# Substitutions in a minibinder for isopentenyl-diphosphate delta-isomerase

Our target is isopentenyl-diphosphate delta-isomerase from Chitinophagaceae.

Target sequence: MPARIRLLKLSTIYLYSMEAQVILVNEQDEATGVMEKMEAHRKGLLHRAFSVFIMNDAGEMLLQQRALDKYHSGGLWTNTCCSHPLPGETVEAAAHRRLFEEMGFDCPLTGLFQFTYRTAFGNGLIEHEYDHVLSGTYNGVINPDPNEVNEYRYMSITAITQLLATQPTQFTSWFTLAFPKVIERLKV

Starting binder: QDELEDLLEDFLLRLQLRFFRFLRAVRRAHHHHHHHGGSSRFRFFHHHHHSRRTVAELLRGFLKYVAALLKYFVRKVARYFRRRRRRRR

A model of the two together, with the target as the first chain:
């Protein structure tokens, strides 16, 4: 075996453990450790995350409906993709990886802004995230993973704004916080 | 060189993560067939979310993803070589 292929030396146990972990951070987004994802949510600890917002050329935003059996916020509508980087993974790399995994496409992504939020879900889980918001443009074929995404839809900014005003509970809590900031930065 | 190694490492990472996810799904499908009832954390009032995916269906989904990932990776490698040709000028 050539010694230059380092990834072939990673144990299955290491990769399994790594996927289950999040990067703990302070308020300045400096890494302070790693923790199992569910434990971080039970303890309400601040950890690194990202949110991807994709637009098409018609100015519509690509939303996903989270799979119904997600352990929180299942069946709610949200931005194109959101997840956590693995230990040692950059936000940019993680965003591209998860976008491909969840929605079956990739495109150039640009960082827009960052913000911290905290939401208690009522099932004993607390989402406390330092969220990196990225945007991109895509007009091609979407091939969502049905284990993660129940449905997807392009929707105009006007329609989303109206639905947020009239039916906010149909959307994830982080989307309601992030959407106004995103449309302000995209000048739409 | 280093960029090609990074591309290969990225491909292998994604493949391994998806394979690991597939193995967990197969394990849950086996567990569901042998055990049912008592634990209903992700089931509301349904008596069932209908039939779970079979091992064959899970394998098909995994292989479809691998094909898509390979196609995506090939495009990235082709872009790398196009950039090298431009820089050699």
């Amino acid at each position: 075996m050539p010694a230059r292929i380092r990834l072939l030396k990673l144990s299955t146990i290491y990769l399994y453990s790594m996927e289950a972990q999040v990067i703990l951070v302070n308020e300045q987004d400096e890494a302070t450790g790693v923790m199992e994802k569910m434990e971080a949510h039970r303890k309400g600890l601040l950890h690194r995350a990202f949110s991807v917002f994709i637009m098409n050329d018609a100015g519509e935003m690509l939303l996903q409906q989270r799979a119904l059996d997600k352990y929180h916020s299942g069946g709610l509508w949200t931005n194109t993709c959101c997840s956590h980087p693995l230990p040692g993974e950059t936000v940019e790399a993680a965003a591209h990886r998860r976008l491909f995994e969840e929605m079956g496409f990739d495109c150039p992504l640009t960082g827009l802004f960052q913000f911290t939020y905290r939401t208690a879900f009522g099932n004993g889980l607390i989402e406390h995230e330092y969220d990196h918001v990225l945007s991109g443009t895509y007009n091609g074929v979407i091939n969502p993973d049905p284990n993660e995404v129940n449905e997807y839809r392009y929707m105009s900014i006007t329609a989303i704004t109206q639905l947020l005003a009239t039916q906010p509970t149909q959307f994830t809590s982080w989307f309601t916080l992030a959407f106004p900031k995103v449309i302000e930065r995209l000048k739409v | 060189q280093d960029e090609l190694e990074d591309l290969l490492e990225d491909f292998l990472l994604r493949l391994q993560l998806r394979f690991f996810r597939f193995l967990r799904a197969v394990r849950r499908a086996h567990h569901h067939h042998h055990h049912h009832g008592g634990s209903s954390r992700f089931r509301f009032f349904h008596h069932h979310h209908h039939s779970r995916r079979t091992v064959a269906e899970l394998l098909r989904g995994f292989l479809k993803y691998v094909a898509a990932l390979l196609k995506y990776f090939v495009r990235k490698v082709a872009r790398y070589f196009r950039r090298r040709r431009r820089r050699r000028r």

Every structure and outcome we discuss is a computed prediction, with no measured affinity behind it.

## Leu17→Ile and Ala68→Ser

We begin with two binder residues: Leu17, on helix 1, rests against the target's Glu19 and Arg97, while Ala68, on helix 3, grazes its Phe100. With isoleucine and serine there, predicted affinity decreases sharply, and we keep the starting design. No reliable pose emerges, so either the altered branching or the added polarity could be responsible.

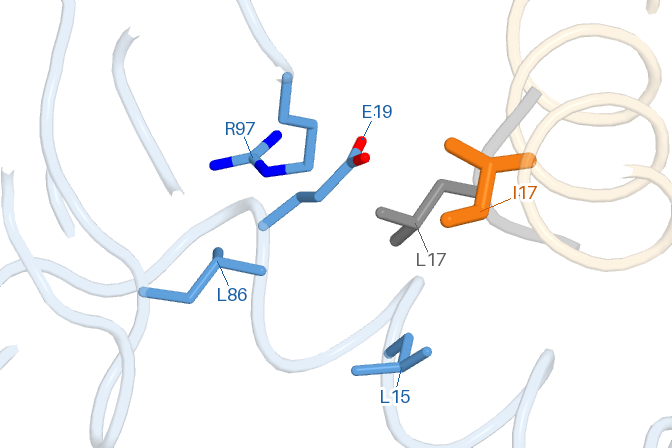
Leu17→Ile near the target's Leu15, Glu19, Leu86 and Arg97, with the old side chain gray, the new one orange and target residues blue. These views use one predicted model apiece and draw its polar contacts as dashes; the description keeps to bonds found in a majority of the models.

## Phe42→Ala

The binder's Phe42, on helix 2, has no lasting contact with the target. Removing its ring is predicted to be tolerated, without benefit. Alanine makes no steady contact either, and we leave the substitution aside.

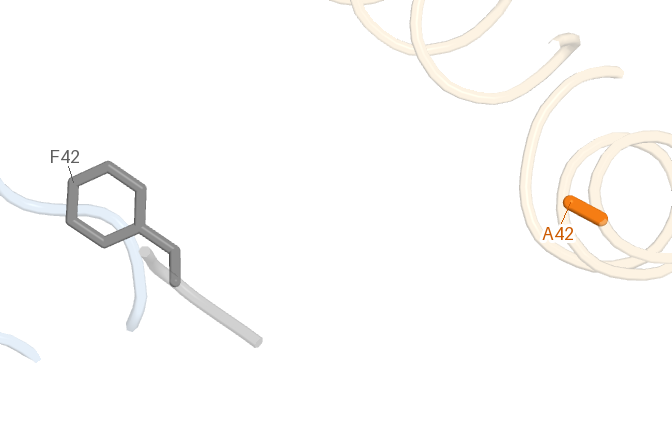
Phe42→Ala, with the old binder overlaid on the new pose and no target residue close enough to draw.

## Arg14→Trp

On helix 1, the binder's Arg14 lies against the target's Arg97. The tryptophan variant comes out ahead in the prediction and becomes the best design so far.

Its ring meets the target's His96, Arg97 and Phe100. The pose shifts, and the binder's Leu13, Arg18 and Phe20 gain contacts with the target's Leu15, Glu101 and Glu19, respectively. A broad aromatic face probably covers this patch better, while removing a positive charge beside Arg97.

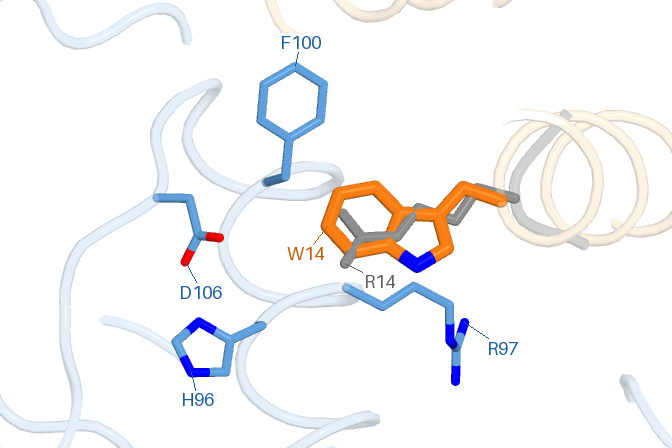
Arg14→Trp with the target's His96, Arg97, Phe100 and Asp106.

## Phe20→Val and Lys64→Arg

The binder's Phe20, on helix 1, touches the target's Thr12, Leu15, Tyr16 and Glu19. Its Lys64, on helix 3, hydrogen-bonds to the target's Asn143 and Pro144 backbone. Substituting both leaves predicted affinity essentially unchanged, so we carry neither forward. Valine gives up Thr12 but keeps the other partners, and arginine retains the Asn143 bond, which apparently suffices.

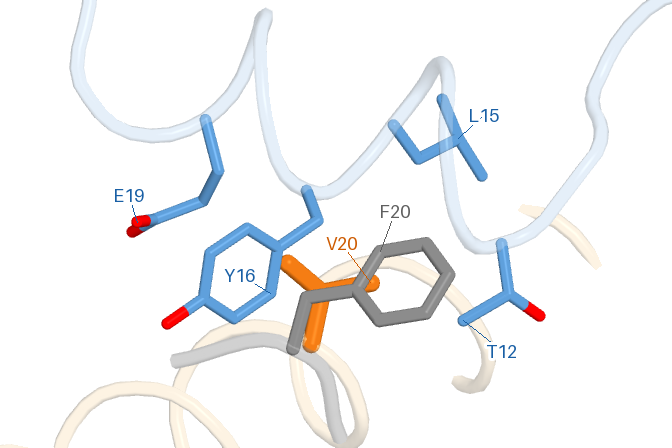
Phe20→Val with the target's Thr12, Leu15, Tyr16 and Glu19.

## Phe20→Trp and Lys64→Arg

Now we pair the same arginine with tryptophan in place of the binder's Phe20, at the patch around the target's Tyr16. This variant is predicted to bind more weakly than the best design so far and is dropped.

Arg64 forms a salt bridge with the target's Asp145, but Trp20 misses Leu15 and Glu19, and other helix 1 contacts disappear. Since the preceding variant shares the arginine, the difference points to tryptophan, perhaps too bulky to settle here.

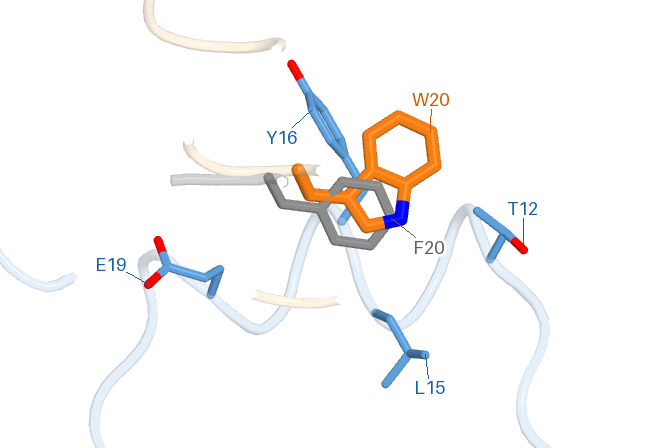
Phe20→Trp with the target's Thr12, Leu15, Tyr16 and Glu19.

## Arg27→Glu and Ala68→Leu

The binder's Arg27, on helix 1, has no steady partner, while its Ala68 now sits against the target's Phe100. Together, these substitutions are predicted to be advantageous, and both join Trp14 in the best design so far.

Leu68 reaches the target's Phe100 and Asn143, and the binder's Lys64 trades its Asn143 hydrogen bond for packing. Better filling of this space is a plausible explanation. Glu27 finds no steady partner but does reverse a charge, so we cannot credit leucine alone.

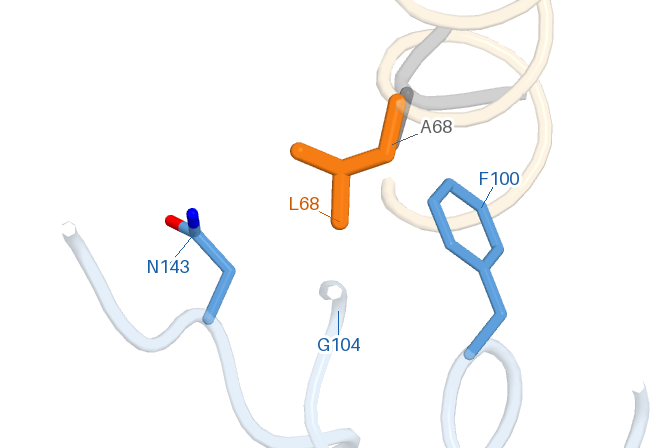
Ala68→Leu with the target's Phe100, Gly104 and Asn143.

## Ser40→Gly

Back on helix 2, the binder's Ser40 makes no persistent target contact. Glycine comes out level in the prediction and is not adopted. It too has no steady partner, suggesting that this position contributes little.

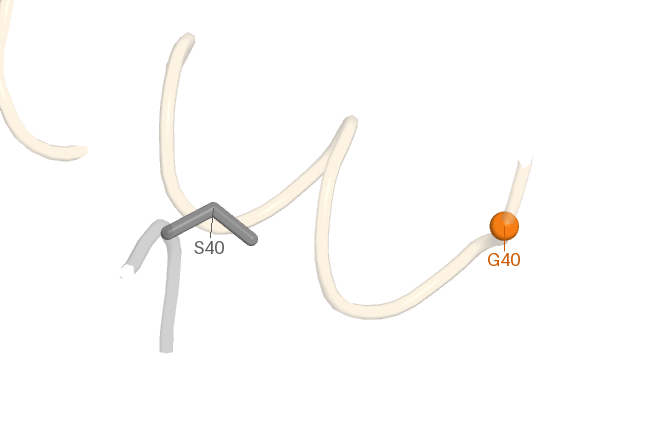
Ser40→Gly, with the old binder overlaid on the new pose and no target residue near enough to show.

## Leu13→Phe and Arg18→Lys

On binder helix 1, Leu13 touches the target's Leu15, while Arg18 lies along Glu101 and forms a salt bridge with Asp145. Predicted affinity barely moves with phenylalanine and lysine, so we keep the originals. Phe13 adds the target's Ile5, and Lys18 bridges both acidic residues. Preserving hydrophobicity at one position and positive charge at the other seems enough.

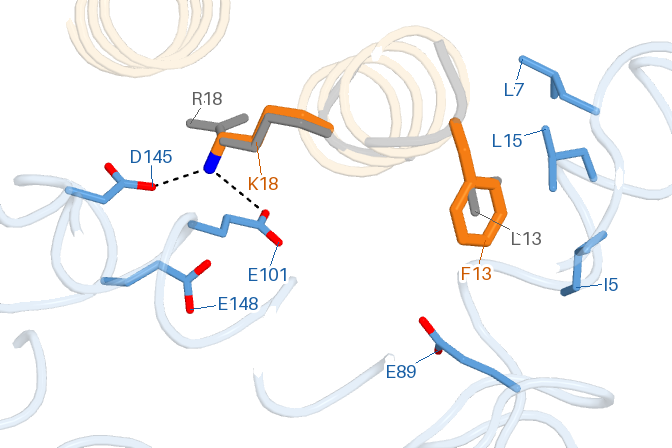
Leu13→Phe and Arg18→Lys with target residues including Ile5, Leu15, Glu101 and Asp145.

## Phe20→Asn and His50→Ile

Here the binder's Phe20, at the Tyr16 patch, changes along with His50, a loop residue touching the target's own Leu68. The pair is expected to hurt, and we discard it.

Asn20 keeps only the target's Tyr16, Ile50 has no steady contact, and the binder's Arg53 loses its salt bridge to the target's Asp69. Lost hydrophobic cover and a disturbed loop could both contribute.

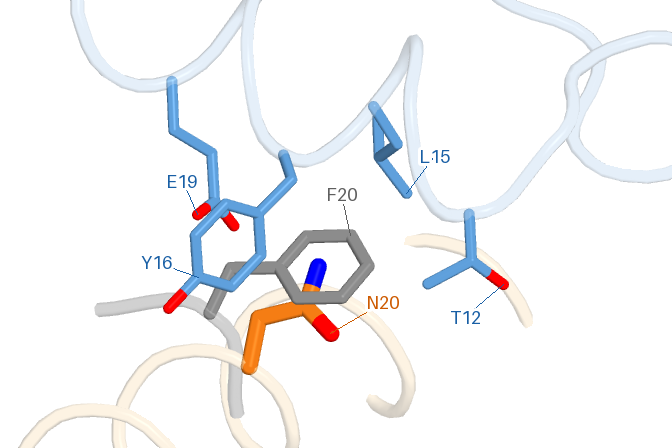
Phe20→Asn with the target's Thr12, Leu15, Tyr16 and Glu19.

## Glu9→Asp and Tyr65→Phe

The binder's Glu9, on helix 1, leans on the target's Leu8, and its Tyr65, on helix 3, covers Phe100 and Glu101. This variant comes out behind in the prediction and is set aside.

Phe65 keeps both partners, whereas Asp9 only brushes the target's Arg6 and Leu8, and several helix 1 contacts vanish. Shorter reach may matter, though we cannot exclude the missing hydroxyl.

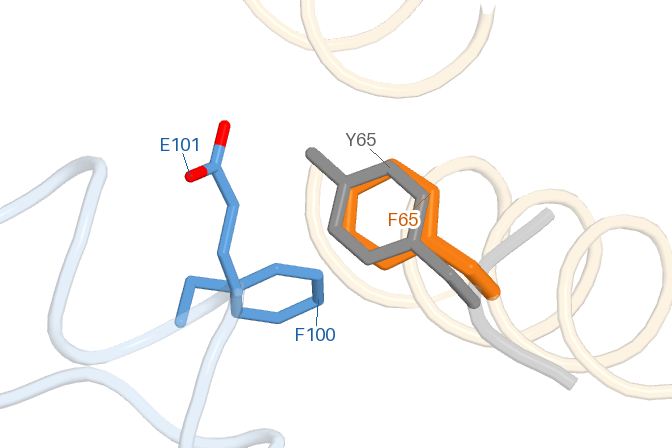
Tyr65→Phe with the target's Phe100 and Glu101.

## Phe20→Val

What about valine alone, replacing the binder's ring against the target's Thr12, Leu15, Tyr16 and Glu19? It is predicted to be tolerated, with no gain, so Phe20 stays. Again valine retains all but Thr12, suggesting that a smaller hydrophobic group covers the essential surface.

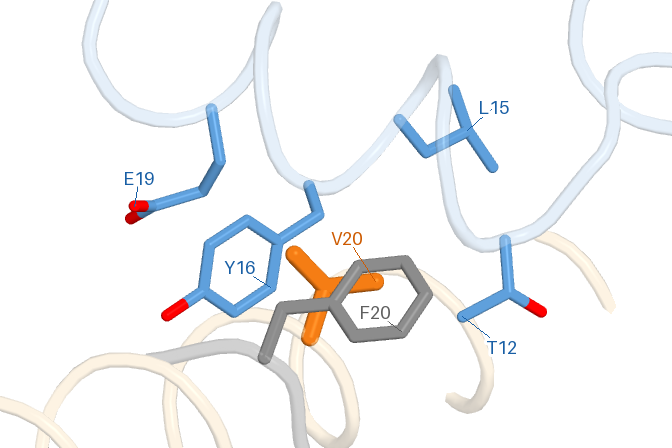
Phe20→Val with the target's Thr12, Leu15, Tyr16 and Glu19.

## Leu13→Met and Tyr65→Thr

These substitutions replace the binder's Leu13, beside the target's Leu15, and Tyr65, over Phe100 and Glu101. They are predicted to be severely damaging, and neither is kept. Without a trustworthy pose, we can only suspect that threonine is too small to replace the ring; methionine may contribute too.

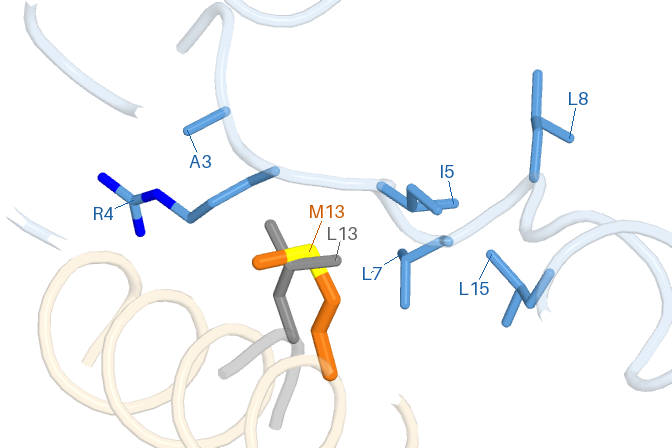
Leu13→Met with target residues including Ile5, Leu7, Leu8 and Leu15.

## Phe20→Gln and Leu69→Tyr

The binder's Phe20 occupies the Tyr16 patch, and its Leu69, on helix 3, presses against the target's Phe100. With glutamine and tyrosine, predicted affinity decreases steeply, and we drop both. The complex has no dependable pose. Polarity at position 20 and crowding at 69 are possible causes that we cannot separate.

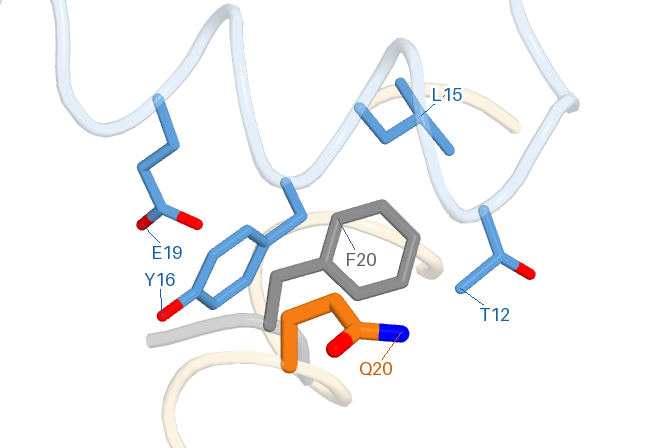
Phe20→Gln with the target's Thr12, Leu15, Tyr16 and Glu19.

## Arg18→Asn

Recall that the binder's Arg18 lies along the target's Glu101 and pairs with Asp145. The asparagine variant is predicted to bind far more weakly, so arginine stays.

Asn18 still touches Glu101 and hydrogen-bonds to it, but the salt bridge is gone. Given the earlier lysine variant, we infer that this acidic site needs a long, positively charged side chain.

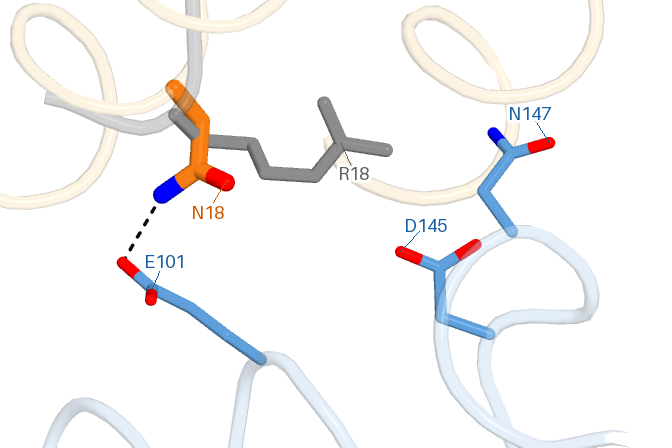
Arg18→Asn with the target's Glu101, Asp145 and Asn147.

## Leu17→Asn

The binder's Leu17 now nestles among the target's Leu15, Glu19, Leu86 and Arg97. Asparagine is expected to hurt and is not retained. It merely skims Glu19, Leu86, Arg97 and Glu101, and misses Leu15. Leucine probably fits better against the two target leucines and the carbon stretches of their charged neighbors.

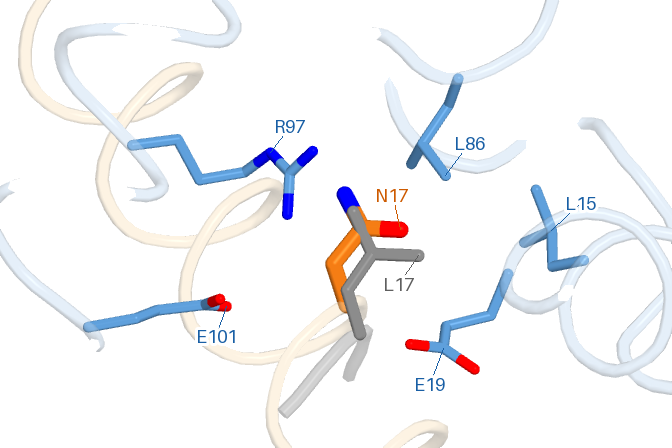
Leu17→Asn with the target's Leu15, Glu19, Leu86, Arg97 and Glu101.

## What this target wants

The best design overall carries Arg14→Trp, Arg27→Glu and Ala68→Leu, and is predicted to bind more tightly than the start, with a confidently modelled interface.

Final binder: QDELEDLLEDFLLWLQLRFFRFLRAVERAHHHHHHHGGSSRFRFFHHHHHSRRTVAELLRGFLKYVALLLKYFVRKVARYFRRRRRRRR

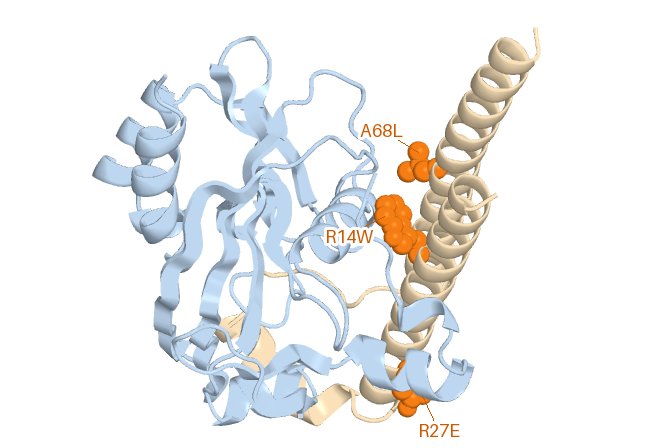
The final complex, with the target pale blue, the binder pale orange and side chains that differ from the start as orange spheres.

The predictions favor an interface carried by binder helices 1 and 3. Around the target's Phe100, they favor tryptophan at binder position 14 and, less certainly because they change only in pairs, Tyr65, Leu68 and Leu69. Along helix 1, they favor leucine at 17, phenylalanine or valine at 20, and arginine or lysine at 18, facing the target's Glu101 and Asp145. The binder's Arg21, Arg24 and Tyr72 also make modelled contacts but remain untested, while positions 40 and 42 appear to matter little.

The predictions argue against asparagine at 17 or 18 and tryptophan at 20. Paired substitutions also suggest avoiding polar residues at 20, a small side chain at 65 and a bulkier one at 69.